# Designing a nanobody against a DUF507 protein

The target is a DUF507 domain-containing protein from Bradymonadaceae, and the binder is a nanobody (VHH).

Target sequence: MRLYKGQVPVVAAEITRSLIASGDLEVEDANIVEVERDIESVLNEYIRLDRELNSEAREIQSDQGGGFGRIKTRLAKQKGVEDLKDDPVGFIIAQLIDIFFHSNFVEEVYADDREMRTKLKPMLEKYMKVQEQLDSEVRDKIKNLTEGSRDWDVEYQKAMERIKRTKNLE

Starting binder: EVKLVESGGGLVQPGGSLRLSCAASGSDEIFIFMGWYRQTPGKQRDLVADIFDNGGTIYGDSVKGRFTISRDNTKNTVYLQMNSLKPEDTAVYYCYGLLAFSGPYWGQGTQVTVSS

Predicted complex (target, then binder):
């Protein structure tokens, strides 16, 4: 699962307006934009943290060998962000719930943690599962190439970049 | 190219009514929500009303009971019925719409003036 920086404003707007419409958040009209910014900051911080963990895990793998996933799990545990790797949607939801209770722009939170997670999960998964959909679409277009071949790697990357550009996914 | 085009603004006396329309073009996708913001000079844009693809609505506190938002998905159009208009409703009204994967869109705005 992956969150793209270009999606951040759309995800923040959808979450904010959906939770206000459902009556789960109380936000003054003039502060709705500020709540959207609070959500954007959570999403951008997730993207930054995930990028840093990937970078550090790649360096360790290059120096010592081993599985990237195991190294990333160890690093995430050392940094106290274990769920970022194992349950990225759950990690983001925990941060969102926290910011709703601490934001100066949220008047009241009426949903409990369970209700929030039930509502937030499908909204986040809609955007964070798009990479799996794109991968399937690209594989279908290049299915006549042998996976793992040099030609497959080149054509996969080209097709993926084209589709992402068409969908505004940087 | 996605475009939002407002219409229906103008000058009206206090207690009068206006109906704003906003037509969307350039996409076959259904907007997650469409709605209206308004802005007076020197102030932030304030939410007036939103309507979701499932019919859910949000209204700003100052317009509840006086304004009604509706949408026609077959025409990609949202409407704002403004009744019992007051001088404080004077503003530029902006249409707003959110599409998944292509982002938020704003209209150019239409002036509403409530004056005797």
């Amino acid at each position: 699962m992956r969150l793209y920086k270009g999606q951040v404003p759309v995800v923040a707007a959808e979450i904010t307006r959906s939770l206000i419409a459902s009556g789960d958040l109380e936000v003054e009209d003039a502060n709705i934009v500020e709540v959207e910014r609070d959500i954007e900051s959570v999403l951008n911080e997730y993207i930054r943290l995930d990028r840093e963990l990937n970078s550090e895990a790649r360096e360790i793998q290059s120096d010592q060998g081993g599985g990237f996933g195991r190294i990333k799990t160890r690093l995430a545990k050392q940094k106290g962000v274990e769920d970022l790797k194992d349950d990225p949607v759950g990690f983001i939801i925990a941060q969102l719930i926290d910011i709703f209770f601490h934001s100066n722009f949220v008047e009241e939170v009426y949903a409990d943690d369970r209700e929030m997670r039930t509502k937030l999960k499908p909204m986040l998964e809609k955007y964070m599962k798009v990479q799996e959909q794109l991968d399937s679409e690209v594989r279908d277009k290049i299915k006549n190439l042998t996976e793992g071949s040099r030609d497959w790697d080149v054509e996969y990357q080209k097709a993926m970049e084209r589709i992402k550009r068409t969908k505004n996914l940087e | 190219e996605v475009k939002l085009v407002e219409s229906g603004g103008g000058l009206v006396q206090p207690g009068g009514s206006l109906r704003l329309s906003c037509a969307a073009s350039g996409s076959d996708e259904i907007f997650i929500f469409m709605g209206w913001y308004r802005q007076t000079p020197g102030k932030q844009r304030d939410l007036v009303a939103d309507i979701f693809d499932n019919g859910g609505t949000i209204y700003g506190d100052s317009v509840k009971g006086r304004f009604t938002i509706s949408r026609d998905n077959t025409k990609n159009t949202v409407y704002l019925q403004m009744n019992s208009l007051k001088p404080e409703d004077t503003a530029v009204y902006y249409c707003y719409g959110l599409l998944a994967f292509s982002g938020p869109y704003w209209g150019q705005g239409t002036q509403v003036t409530v004056s005797s």

The site is mostly helical. It includes target V10, A13, E14, R17, S18, I20 and A21 along one stretch, and K126, Y127 and V130 along another. Numbering is sequential along each chain, with no antibody scheme. All structures and binding outcomes here are computed, not measured.

Each design modifies the current lead, initially the starting binder. Changes always refer to binder residues.

## Design 1: F33->W + L99->V

F33 in CDR1 rests against target R17, while L99 in CDR3 grazes target V10. This variant is predicted to bind less tightly than the current lead. It has no reliable pose, so crowding by the larger tryptophan is only a guess.

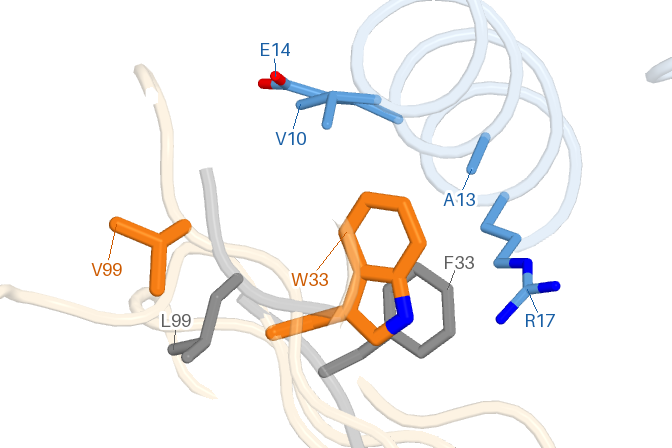
F33->W + L99->V near target V10 and R17, with old side chains gray, new ones orange and target residues blue. Dashes in these pictures mark polar contacts in a single prediction; the discussion ignores those that don't recur across predictions.

## Design 2: A100->E

A100 in CDR3 lies against target Y127. Glutamate here is a predicted regression from the current lead. No dependable pose emerges; a longer, charged side chain may be hard to accommodate in this version of the interface.

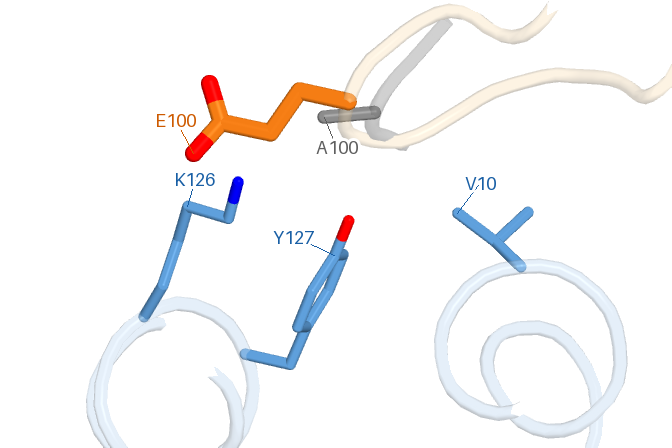
A100->E, overlaid on the earlier pose, near target K126 and Y127.

## Design 3: D50->W + F52->Y

In CDR2, D50 forms a salt bridge with target R17, and F52 covers target R17, S18 and A21. Versus the current lead, the pair is expected to bind worse. Its placement is uncertain, but losing the acid opposite the arginine is a plausible cost.

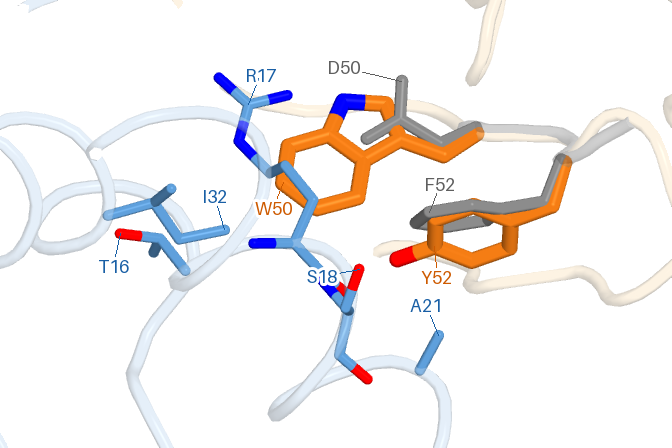
D50->W + F52->Y, overlaid on the earlier pose, near target R17, S18 and A21.

## Design 4: L98->I + L99->I

L98 in CDR3 contacts target V10, A13 and E14, and L99 brushes V10. The variant is modelled as binding less tightly than the current lead. Its contacts are unresolved. Isoleucine branches closer to the backbone, which might disturb the loop's fit.

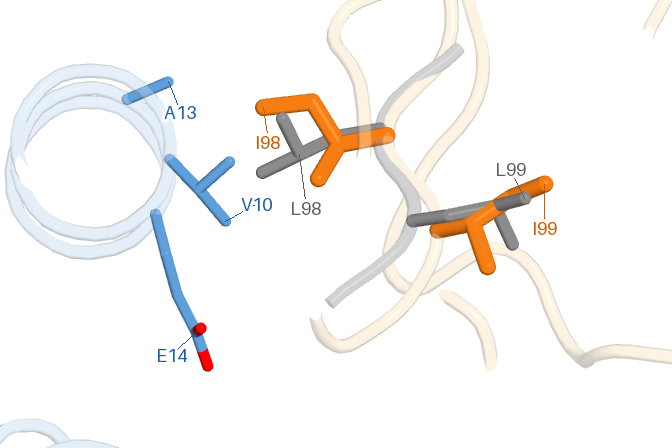
L98->I + L99->I, overlaid on the earlier pose, near target V10, A13 and E14.

## Design 5: E29->D

E29 in CDR1 has no lasting contact with the target. Shortening it brings a predicted improvement, and this design becomes the current lead.

D29 makes no stable contact either, but binder F101 gains a backbone hydrogen bond to target Q7 and packing against target K126. The effect may be indirect, since local contacts do not explain it.

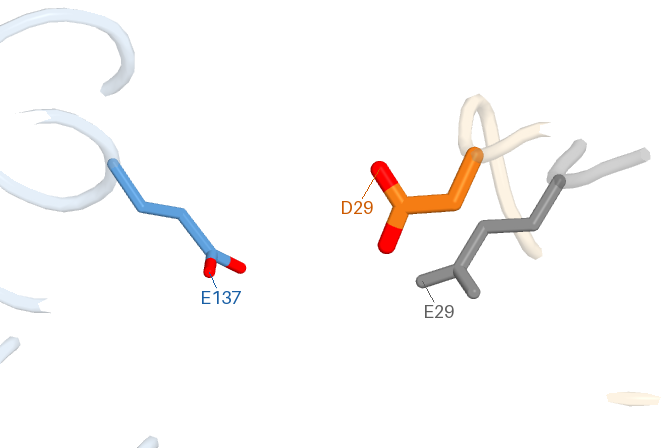
E29->D, shown with target E137.

## Design 6: D50->W + F52->S + F101->S

D50 and F52 both engage target R17, while F101 in CDR3 touches target Q7, K126, Y127, V130 and K167. Versus the current lead, predicted binding is far worse. No convincing pose results, perhaps because a salt bridge and two aromatic surfaces disappear together.

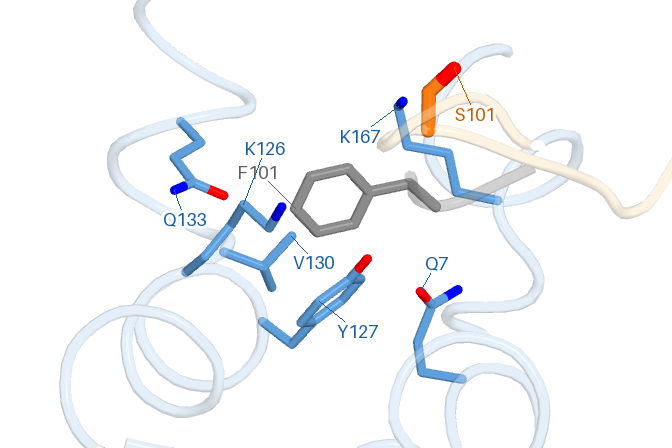
F101->S, overlaid on the earlier pose, near target K126, Y127 and V130.

## Design 7: D50->T + F52->I

D50 pairs with target R17, and F52 lies across target R17, S18 and A21. This variant is expected to bind far less tightly than the current lead. Its pose is unclear. Threonine cannot replace the negative charge, though losing the ring may also matter.

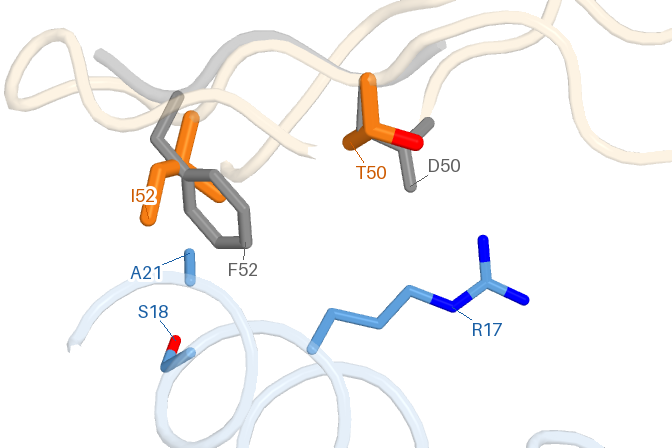
D50->T + F52->I near target R17, S18 and A21.

## Design 8: F33->H + I58->V + A100->G

F33 touches target R17, I58 in CDR2 meets target R17, I20 and A21, and A100 meets target Y127. The computed result is a large regression from the current lead. The binder cannot be placed reliably. All three residues shrink, so reduced packing is a possible cause.

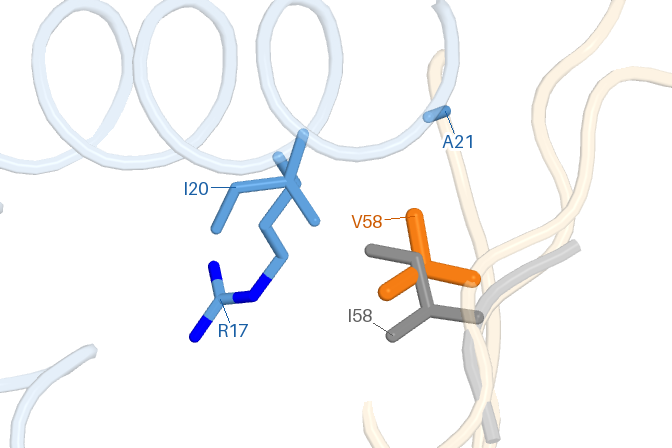
I58->V near target R17, I20 and A21.

## Design 9: D50->E + F52->Q + A100->E

D50 bridges to target R17, F52 covers target R17, S18 and A21, and A100 contacts target Y127. The combination is predicted to bind far better, and all three changes pass into the current lead.

E50 keeps the salt bridge and also packs against target R17. E100 gains packing and a salt bridge with target K126, while Q52 only skims target A21. Binder framework residues D46 and L47 pick up target A30 and D29, respectively. Binder I58 loses target R17, and binder F101 loses its hydrogen bond to target Q7 and its packing against K167.

Pairing two acids with two basic residues probably helps. Yet A100->E alone fares worse in design 2, so its value seems to depend on the changes at 50 and 52, or on the inherited D29.

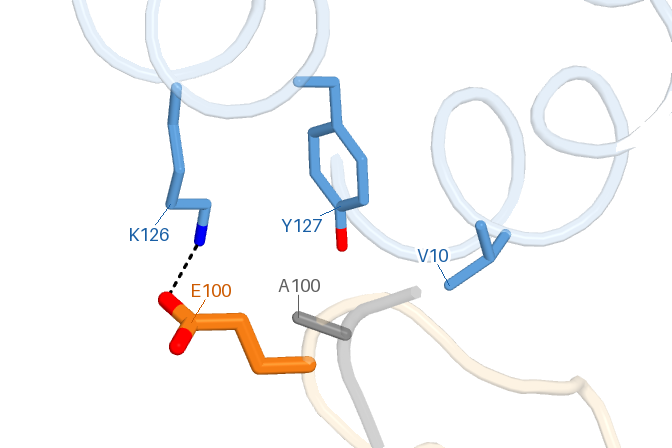
A100->E near target V10, K126 and Y127.

## Design 10: E100->V

E100 lies along target K126 and pairs with its charge. Taken alone, valine is predicted to leave binding far weaker than in the current lead. No trustworthy pose remains, which suggests that this interface now relies on the salt bridge.

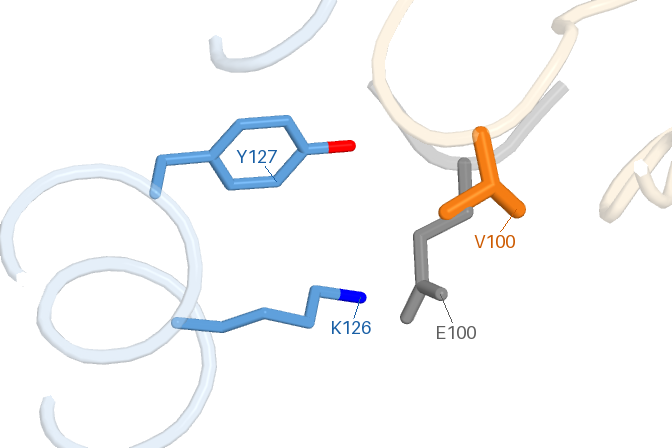
E100->V, overlaid on the earlier pose, near target K126 and Y127.

## Design 11: I30->S + P104->Q

I30 in CDR1 has no persistent target contact, and P104 in CDR3 rests on target P9 and A13. The pair gives a computed improvement and becomes the current lead.

S30 still lacks a stable contact, and Q104 retains target A13. Binder F33 extends onto target S18 and A21, and binder Q52 hydrogen-bonds to S18, while the framework contacts gained in design 9 disappear. The binder may settle differently against the helix, but neither change can be credited separately.

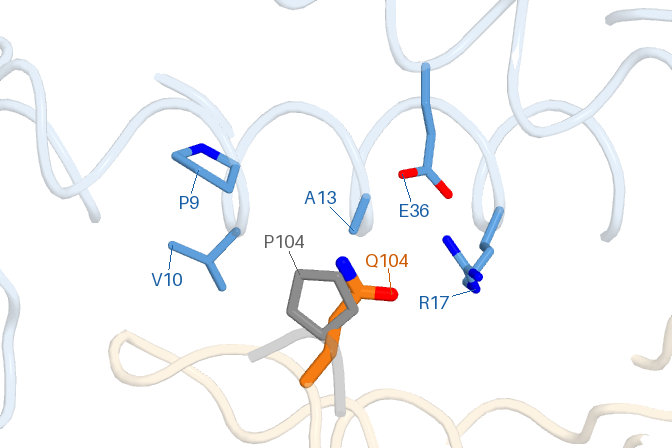
P104->Q near target P9, V10 and A13.

## Design 12: F33->Y

F33 now spans target R17, S18 and A21. Versus the current lead, tyrosine is expected to bind far worse.

Y33 keeps target R17 and hydrogen-bonds to the backbone of target S18. However, binder Q52 loses its bond to S18, and binder I58 loses its renewed contact with R17. The added hydroxyl seems to disrupt more than it contributes.

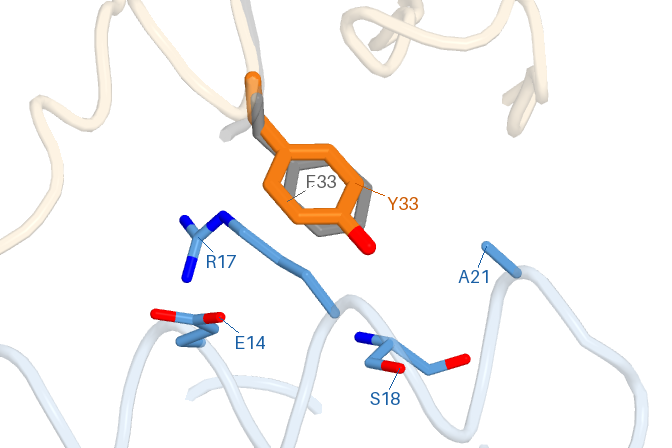
F33->Y near target R17, S18 and A21.

## Design 13: F33->L + E50->R

F33 covers target R17, S18 and A21, and E50 pairs with that arginine. This variant is modelled as binding far less tightly than the current lead.

The binder adopts another pose, where R50 forms salt bridges with target D24 and E115, and L33 grazes E115. Repulsion between binder R50 and target R17 could drive the move.

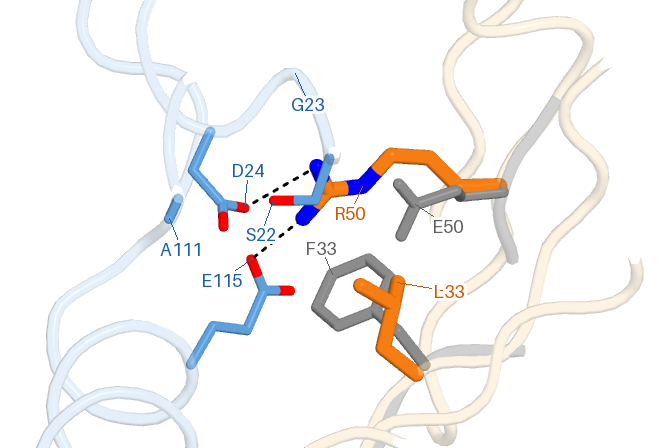
F33->L + E50->R near target D24 and E115, with the earlier binder overlaid on the variant's pose.

## Design 14: I58->Y + F101->Y + G103->L

I58 contacts target R17, I20 and A21. F101 nestles among target K126, Y127, V130 and K167, with backbone hydrogen bonds to Y127 and N168. G103 in CDR3 brushes target V10. The prediction is a large regression from the current lead. No clear pose emerges; every replacement adds bulk, so crowding is plausible.

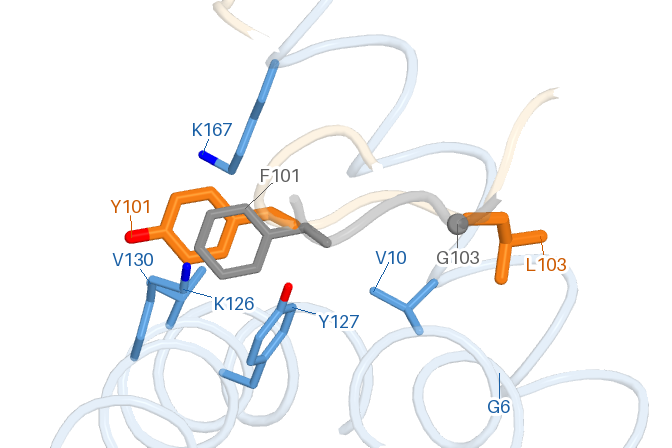
F101->Y + G103->L near target V10, Y127 and V130.

## Design 15: T57->M + Y96->D

T57 in CDR2 skims target A21, while Y96 in CDR3 packs against and hydrogen-bonds to target R17. Versus the current lead, computed binding is far worse. The new contacts are unknown. Aspartate's charge may not make up for tyrosine's reach and ring, although M57 could also be responsible.

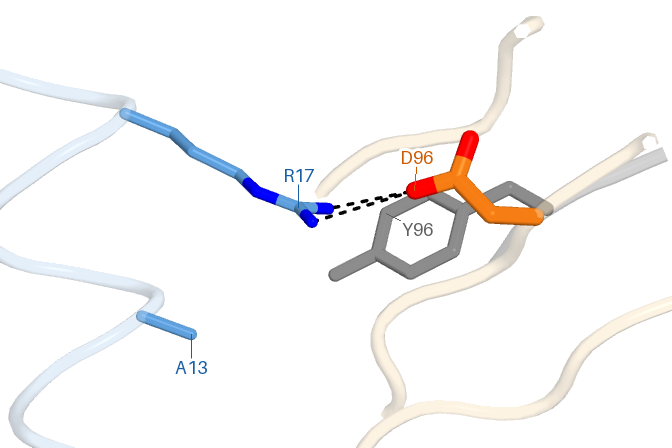
Y96->D near target A13 and R17.

## Design 16: E50->W + L98->W + L99->F

E50 pairs with target R17, L98 rests on target A13 and E14, and L99 grazes target V10. The variant is predicted to bind far less tightly than the current lead. Its pose is unresolved, and both lost charge and added bulk may contribute.

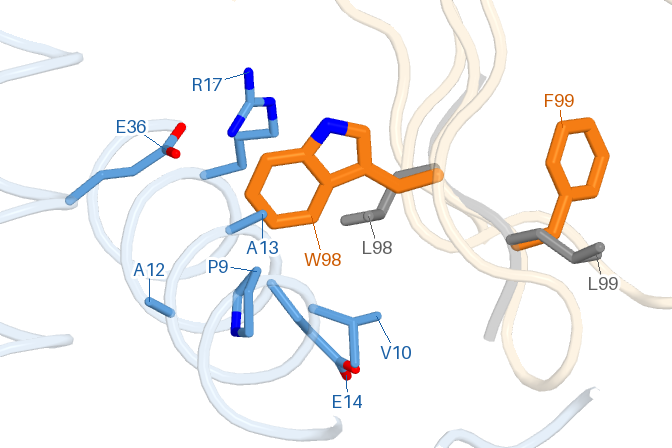
L98->W + L99->F, overlaid on the earlier pose, near target V10, A13 and E14.

## The resulting binder

Design 11 is the best overall, carrying E29->D + I30->S + D50->E + F52->Q + A100->E + P104->Q. It is predicted to bind far better than the starting binder, with a confidently modelled interface.

Final sequence: EVKLVESGGGLVQPGGSLRLSCAASGSDDSFIFMGWYRQTPGKQRDLVAEIQDNGGTIYGDSVKGRFTISRDNTKNTVYLQMNSLKPEDTAVYYCYGLLEFSGQYWGQGTQVTVSS

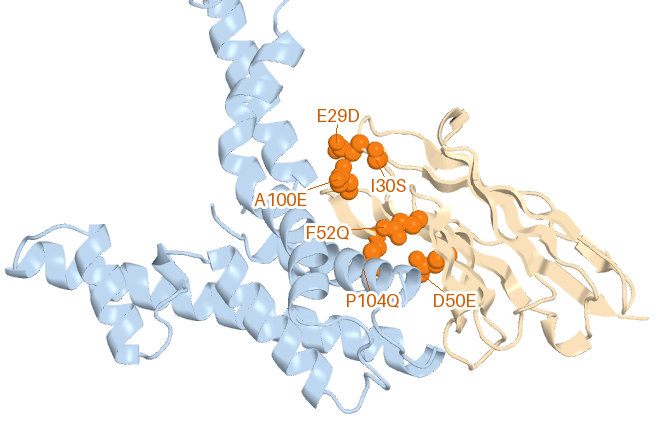
The whole final complex, with the target pale blue, the binder pale orange and side chains that differ from the start as orange spheres.

## What this target wants from a binder

The predictions favor surrounding target R17 with an acid at binder position 50, packing from binder F33, I58 and Y96, and hydrogen bonds from binder Y37 and Y96. Nearby, binder Q52 offers a polar partner to target S18, and binder L98 lays an aliphatic side chain on target A13 and E14.

At the second patch, they favor binder E100 opposite target K126, in the company of binder D29, E50 and Q52. Binder F101 supplies an aromatic ring against target Y127 and V130.

The clearest things to avoid in this interface are tyrosine at binder position 33 and valine at 100. Combined changes also argue, less directly, against removing or reversing the charge at 50, replacing binder Y96 or F101, and adding bulk at 58, 98, 99 or 103.